User: The target is a DUF4253 domain-containing protein from Pseudanabaena: MDKYQVLRDTGTNAPNYDLETEDIINWLSKWDAQYGISIDNVEEDALDIFFLNLPEDLTELAIDIYKLCPDTIDQHFGCIGDLLEEMEASEQDIPENFQEFVKDIDFNDENYGFELLKRSLTLNKSVGLWWD
The starting minibinder is: SLPAAARGVRLRFFGAANDGEVHEVPLRPGLTLNGEPYDDWDLEVEPEPNTARVRLIVRADGETIVGIVRLPEEKLRRVQAALAAARAARAARQ

Here is the predicted structure of the unmutated complex.
């Protein structure tokens, strides 16, 4: 049984993005060959990917992740500036680990979400994918 | 398009109340947070050009998580529909 059978059994796909289960598996198979991956927490609309061997330059991988799952940026890493504005407006303390995660980020750069994604990949060796 | 009953909307954000940890909130009937059913939830919506700034407040098992996300109008409608369906399903069980 190959490692991707769990996606077929679960029916993991993204109809709103014209992604069938095999489309997702083709992306994962490519990344497995390039980086070595393991897969966890597979659901009908989500999964987690862990990378065994990441390159020093994560730009290509970050772009690929966005192509497969745009909401990693559009609804998550690209929204962190808004979260910080809310915390400042509410005069809330920002947790120390979150401060370190966003340290030196230029939130005026429209691509800051990609920088945070790459930073997260460096720290966690993983990414969570989901589709609505 | 998704079948009406088959898919919801999943949001993933950093939660301020939880030291900036990543939280997944699958917005569909049977709402859970980290495997626990929601106790309560609220949405605060501020419309903007092409998007809506949404403050999502989720309470589950004594925990409160607040996230800010930006949703295109179509996705906001799906989020609101998913939460309305979950609320109706919860009310029907009581």
């Amino acid at each position: 049984m190959d490692k991707y059978q769990v996606l077929r059994d679960t029916g993991t796909n993204a109809p709103n993005y014209d992604l069938e289960t095999e489309d997702i598996i083709n992306w994962l198979s490519k990344w497995d060959a390039q980086y070595g991956i393991s897969i966890d927490n597979v659901e009908e609309d989500a999964l987690d990917i862990f990378f065994l061997n990441l390159p020093e330059d994560l730009t290509e991988l970050a772009i690929d992740i966005y192509k497969l799952c745009p909401d990693t940026i559009d609804q998550h890493f690209g929204c962190i500036g808004d979260l910080l504005e809310e915390m400042e407006a509410s005069e809330q303390d920002i947790p120390e680990n979150f401060q370190e995660f966003v340290k030196d980020i230029d939130f005026n750069d429209e691509n800051y979400g990609f920088e945070l994604l790459k930073r997260s990949l460096t720290l966690n060796k993983s990414v969570g994918l989901w589709w609505d | 398009s998704l079948p009406a009953a088959a898919r919801g909307v999943r949001l993933r954000f950093f939660g301020a109340a939880n030291d900036g940890e990543v939280h997944e909130v699958p917005l569909r009937p049977g709402l859970t947070l980290n495997g626990e059913p929601y106790d309560d939830w609220d949405l605060e919506v501020e419309p903007e050009p092409n998007t809506a700034r949404v403050r999502l407040i989720v309470r589950a098992d004594g925990e409160t998580i607040v996230g800010i996300v930006r949703l295109p109008e179509e996705k906001l409608r799906r989020v609101q529909a998913a939460l309305a369906a979950a609320r109706a399903a919860r009310a029907a069980r009581q």
Where do they meet?

Reply: Binder R7, R10 and R28 face the target's acidic E43–D45 loop, while binder K75 and R78 pair with target D132. Binder F14 rests against target H76, F77, I80 and F98, and further arginines meet target D82, E85 and E86. Every structure and binding verdict here is a prediction from modeling, not a measurement.

User: With that design as the reference, what does E24→D + W41→L + V66→I do?

Reply: This candidate is predicted to bind far worse, with no reliable pose. Binder E24 and W41 have no stable target contacts to lose, and V66 only grazes target L83, so the contacts leave the drop unexplained.

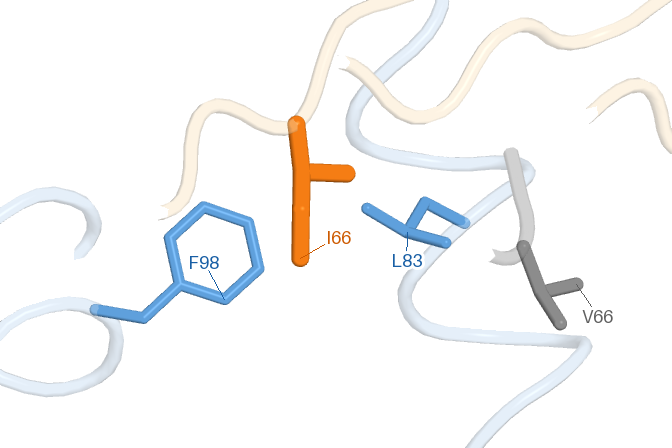
V66→I overlaid near target L83 and F98, with old side chains gray, new ones orange and target residues blue. Each close-up shows one of several predicted models, with close polar atoms joined by dashes; the text counts only contacts that most of the models share.

User: And L2→N + F14→W + G20→M + V66→I?

Reply: These mutations are predicted to boost binding, and the candidate becomes the reference. W14 keeps phenylalanine's packing partners and adds a hydrogen bond to target H76, which its ring NH makes possible. M20 lies against target L83, M87, P95 and F98, where glycine hardly reached. N2 and I66 make only glancing contacts. Better hydrophobic coverage may help, though no mutation is isolated.

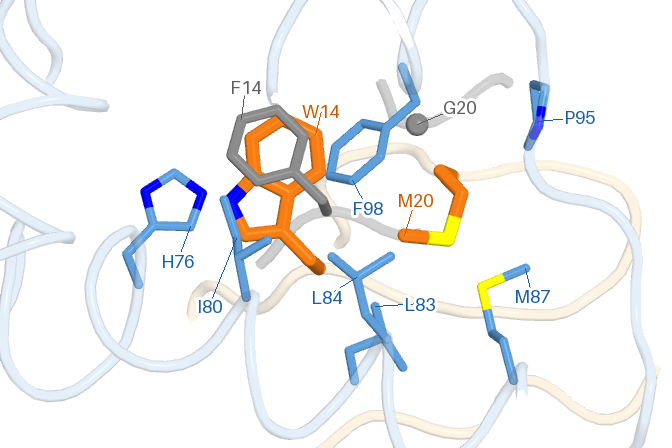
F14→W and G20→M among target H76, I80, L83, M87 and F98.

User: What about W14→L + D19→N + M20→G + I68→V?

Reply: Affinity is expected to fall sharply, and no convincing pose emerges. Three hydrophobic side chains shrink or vanish together, including I68 against target D82, L83 and E86. Leucine also cannot make W14's hydrogen bond. The lost packing is a plausible cause.

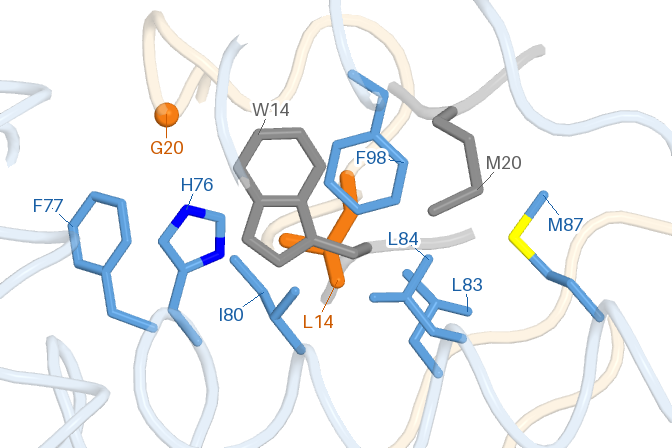
W14→L and M20→G near target H76, F77, I80 and M87.

User: How does A16→V + M20→G fare?

Reply: It is predicted to bind better and takes over as the reference. V16 meets target M87, as alanine did, with more nonpolar surface. G20 gives up methionine's packing, but binder V22 moves from target H76 onto M87 and P95. The valines may compensate, and M20 is evidently dispensable here.

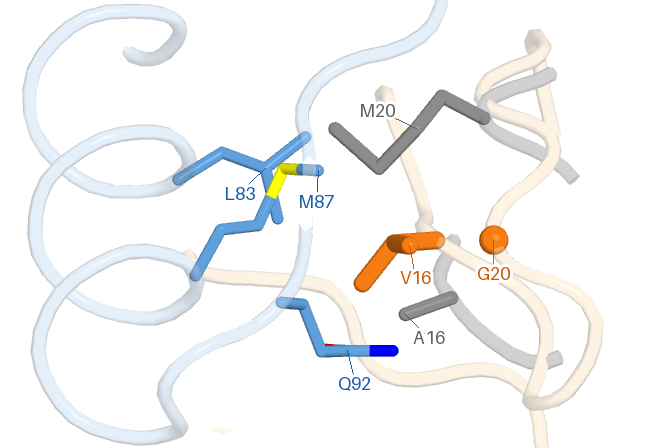
M20→G and A16→V overlaid near target L83, M87 and Q92.

User: What happens with R7→E + E24→D + L71→Y?

Reply: The set is predicted to diminish binding greatly. The pose shifts, and E7 loses arginine's hydrogen bonds around target N13 and its salt bridge to E44, plausibly through charge repulsion. D24 loses glutamate's hold on target H76. Y71 gains contacts with target Q75 and D132, without making up the difference.

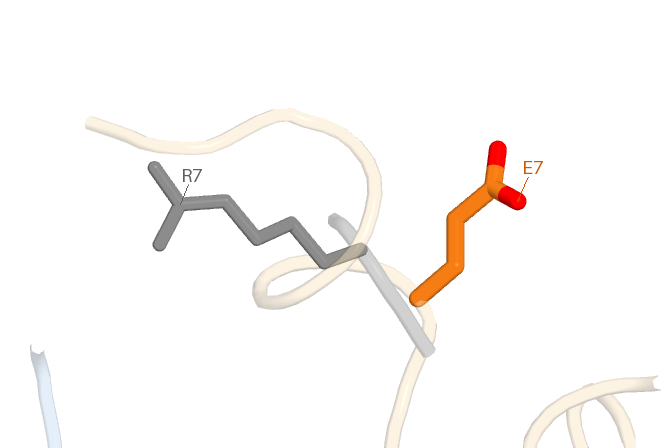
R7→E overlaid, with no target residue close enough to draw.

User: And N2→L + E24→D + W41→L?

Reply: This combination is expected to enhance affinity, making it the reference. L2 packs against target E44 and hydrogen-bonds to it through the backbone, whereas asparagine only brushed P15. D24 retains the hydrogen bond to target H76, and L41, like tryptophan, stays off the target. Binder V69 and L71 settle against target Q75. All three mutations of the first candidate are now present, so their effect seems to depend on context.

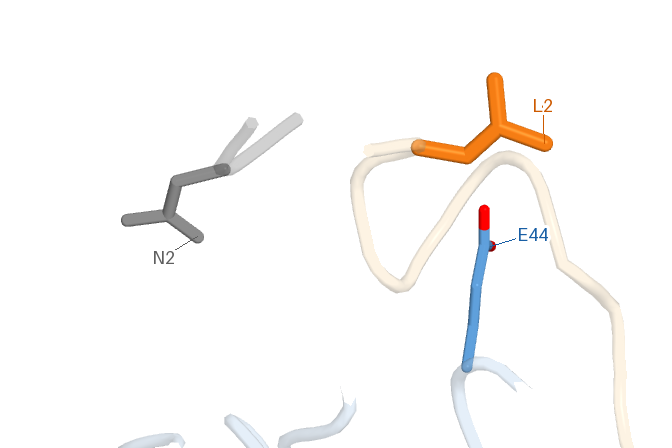
N2→L overlaid beside target E44.

User: What of A4→P + R7→K + R10→E + A17→L?

Reply: Much worse binding is predicted. The binder shifts, and none of the four new residues holds a contact. R10's salt bridges to target E43 and D45 disappear, and glutamate would probably be repelled there. K7 keeps the charge but, in this company, none of arginine's hydrogen bonds.

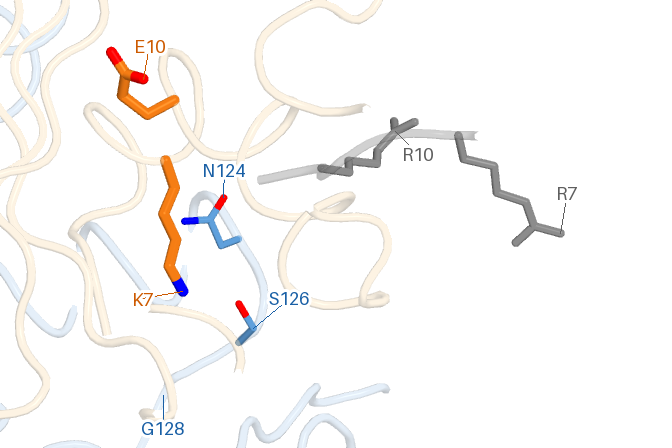
R10→E and R7→K overlaid, with target N124, S126 and G128.

User: How about R53→W + K75→I + R78→E?

Reply: They are expected to reduce affinity severely, leaving no dependable pose. In the reference, R53 pairs with target D82, K75 with D71 and D132, and R78 with D132. Removing three positive charges from this acidic surface likely explains the loss.

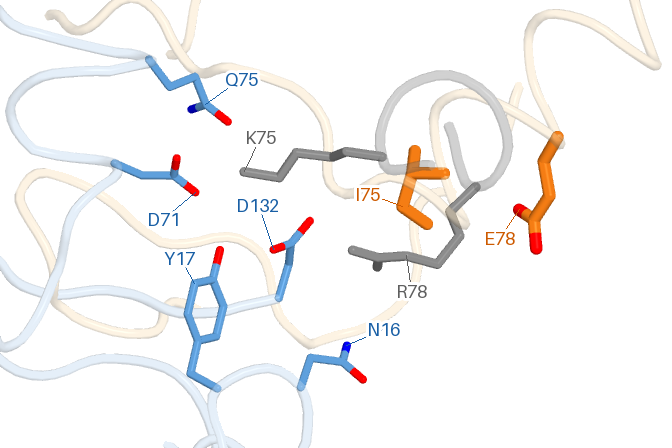
K75→I and R78→E overlaid near target D71, Q75 and D132.

User: And R53→K + R78→P?

Reply: This pair is predicted to bind far worse. K53 loses the bridge to target D82 and merely grazes D74. P78 loses the bridge to target D132, and proline may also disturb the binder's helix.

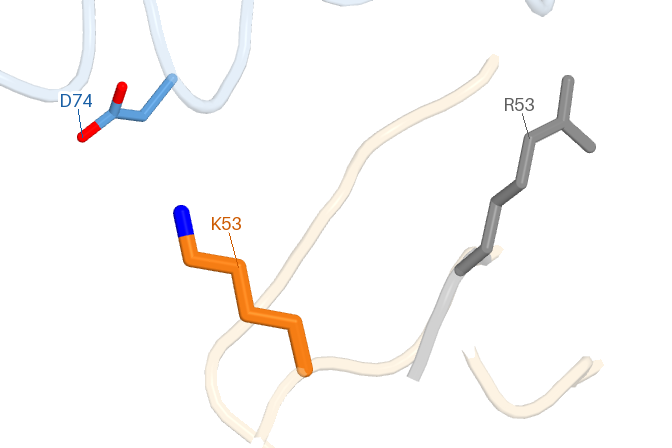
R53→K overlaid beside target D74.

User: What does L11→K + E21→Y + K75→R do?

Reply: It is predicted to diminish binding steeply, and the pose becomes uncertain. Binder L11 normally leans on target Q75, while E21 is peripheral. R75 preserves the charge but may fit less well among target D71, Q75 and D132. The cause cannot be singled out.

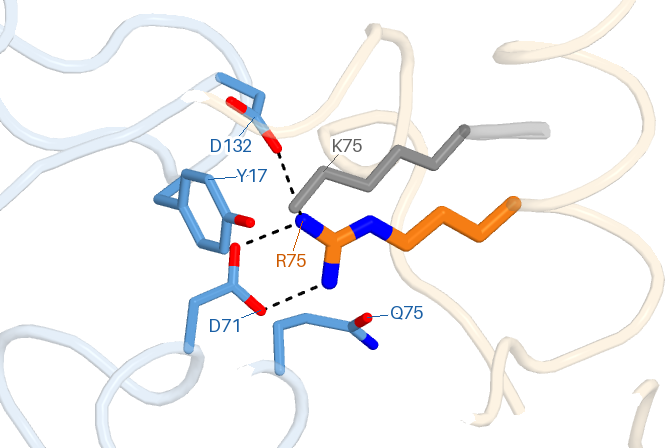
K75→R near target Y17, D71, Q75 and D132.

User: And R7→E + L11→K + F13→N + A17→P?

Reply: A large drop in affinity is expected, with no credible pose. The mutations reverse the charge facing target E44 and replace the leucine against Q75. Binder F13 and A17 have little target contact, but asparagine and proline could destabilize their strand.

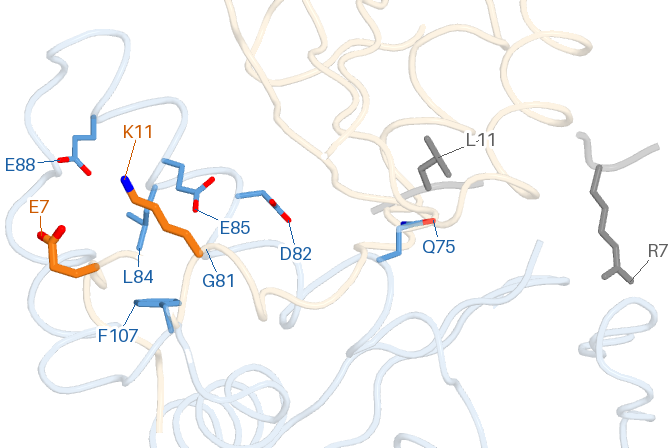
R7→E and L11→K overlaid, with target Q75, D82 and E85.

User: What about L11→E + V69→A?

Reply: The candidate is predicted to bind much worse. Both original residues pack against target Q75, and their replacements only skim it. Binder R12 also loses its backbone hydrogen bond to Q75, suggesting that nonpolar bulk here helps seat the strand.

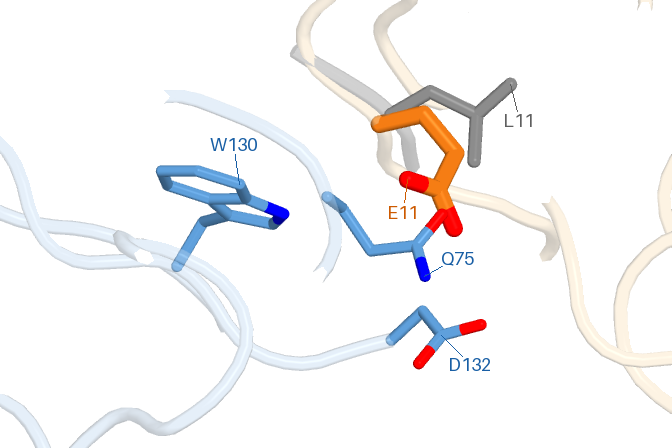
L11→E near target Q75, W130 and D132.

User: How does R12→E + V22→M + I68→N + L71→V do?

Reply: It is expected to reduce affinity substantially. E12 still meets target W130 but loses H76 and the backbone bond to Q75. N68 leaves target E86, and V71 scarcely reaches Q75. M22 adds packing on target L83, apparently too little to offset these losses.

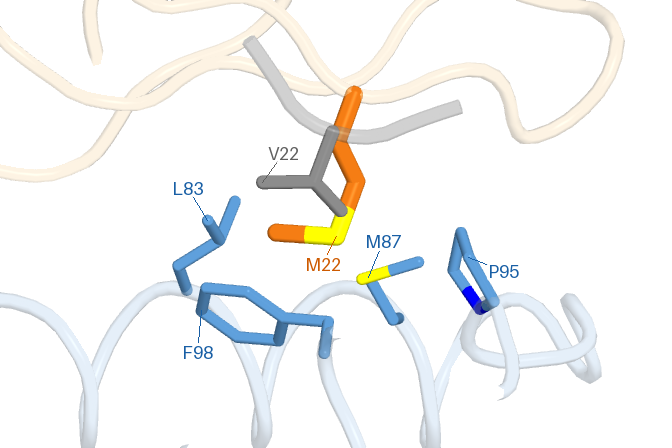
V22→M among target L83, M87, P95 and F98.

User: And D24→V + R53→N + K75→E?

Reply: Binding is predicted to be far worse, with no trustworthy pose. Valine cannot make D24's hydrogen bond to target H76, and asparagine cannot form a salt bridge with D82. E75 would put a negative charge beside target D71 and D132, likely repelling both.

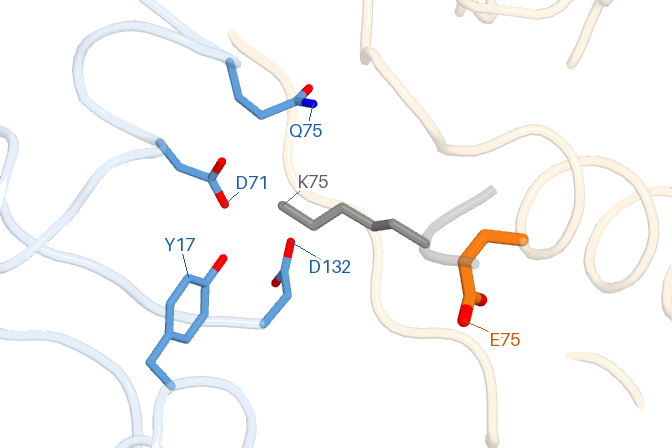
K75→E near target D71, Q75 and D132.

User: What comes of A4→F + R12→Y + R70→H + R78→E?

Reply: These mutations are predicted to diminish binding heavily, and the model finds no firm pose. They remove R12 from target H76 and W130, R70 from D82, and R78 from D132. Lost charge pairing probably contributes, and F4 might crowd target P15.

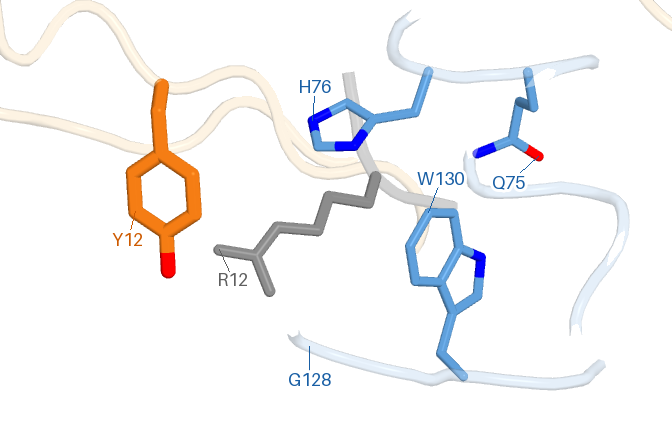
R12→Y overlaid near target Q75, H76, G128 and W130.

User: And L11→Q + R12→K + I66→F + L71→Q?

Reply: Greatly reduced affinity is expected, again without a reliable pose. Both leucines against target Q75 turn polar, and lysine lacks the flat guanidinium group that may suit target H76 and W130. Binder I66 has only marginal contacts, so the role of F66 is unclear.

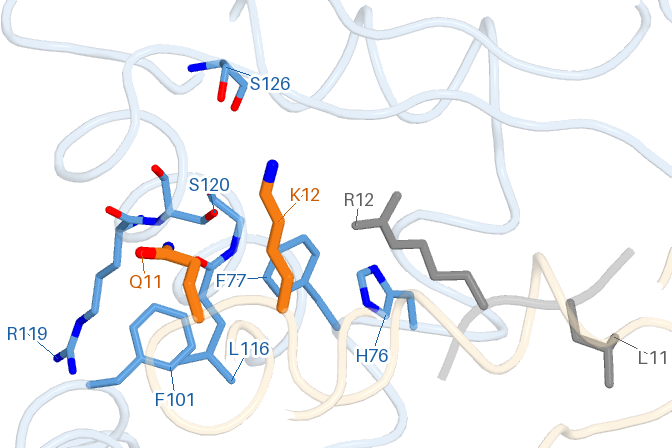
R12→K and L11→Q overlaid, with target H76, F77 and F101.

User: What about W14→F + A17→L + I68→V?

Reply: This candidate is predicted to bind far worse. F14 still meets target I80 and F98 and gains F101, but loses H76 and F77. V68 keeps isoleucine's partners, and L17 makes no lasting contact. That points toward the missing tryptophan, without isolating it.

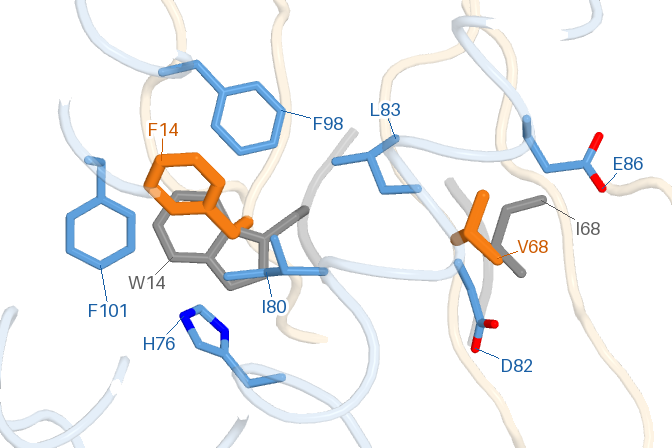
W14→F and I68→V near target H76, I80, D82, E86 and F98.

User: Which design comes out best overall?

Reply: The sixth candidate, which is predicted to bind far better than the start and has a confidently modeled interface. Its net mutations are F14→W + A16→V + E24→D + W41→L + V66→I.
Its sequence is: SLPAAARGVRLRFWGVANDGEVHDVPLRPGLTLNGEPYDDLDLEVEPEPNTARVRLIVRADGETIIGIVRLPEEKLRRVQAALAAARAARAARQ

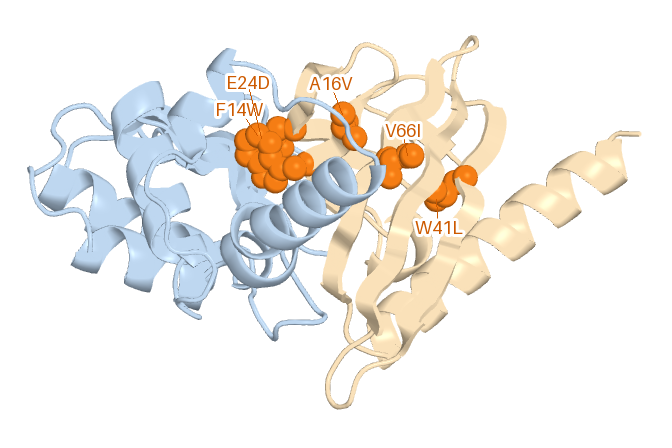
The final complex, with the target pale blue, the binder pale orange and changed side chains as orange spheres.

User: What does this target want from a binder?

Reply: The predictions favor positive charges around a hydrophobic center. Binder R7, R10 and R28 serve target E43–D45; R53, R55 and R70 serve D82 and E86; and K75 and R78 serve D132.

In the center, they favor tryptophan at binder position 14, for packing and a hydrogen bond to target H76, and valines at 16 and 22 against M87. Binder L11, V69 and L71 supply nonpolar bulk around target Q75, while R12 lies against H76 and W130.

They disfavor reversing or removing those charges, making the residues around target Q75 smaller or polar, and placing proline in a strand or helix. Even lysine–arginine swaps appear only in candidates predicted to bind worse. Since the mutations all come in groups, each preference remains an inference.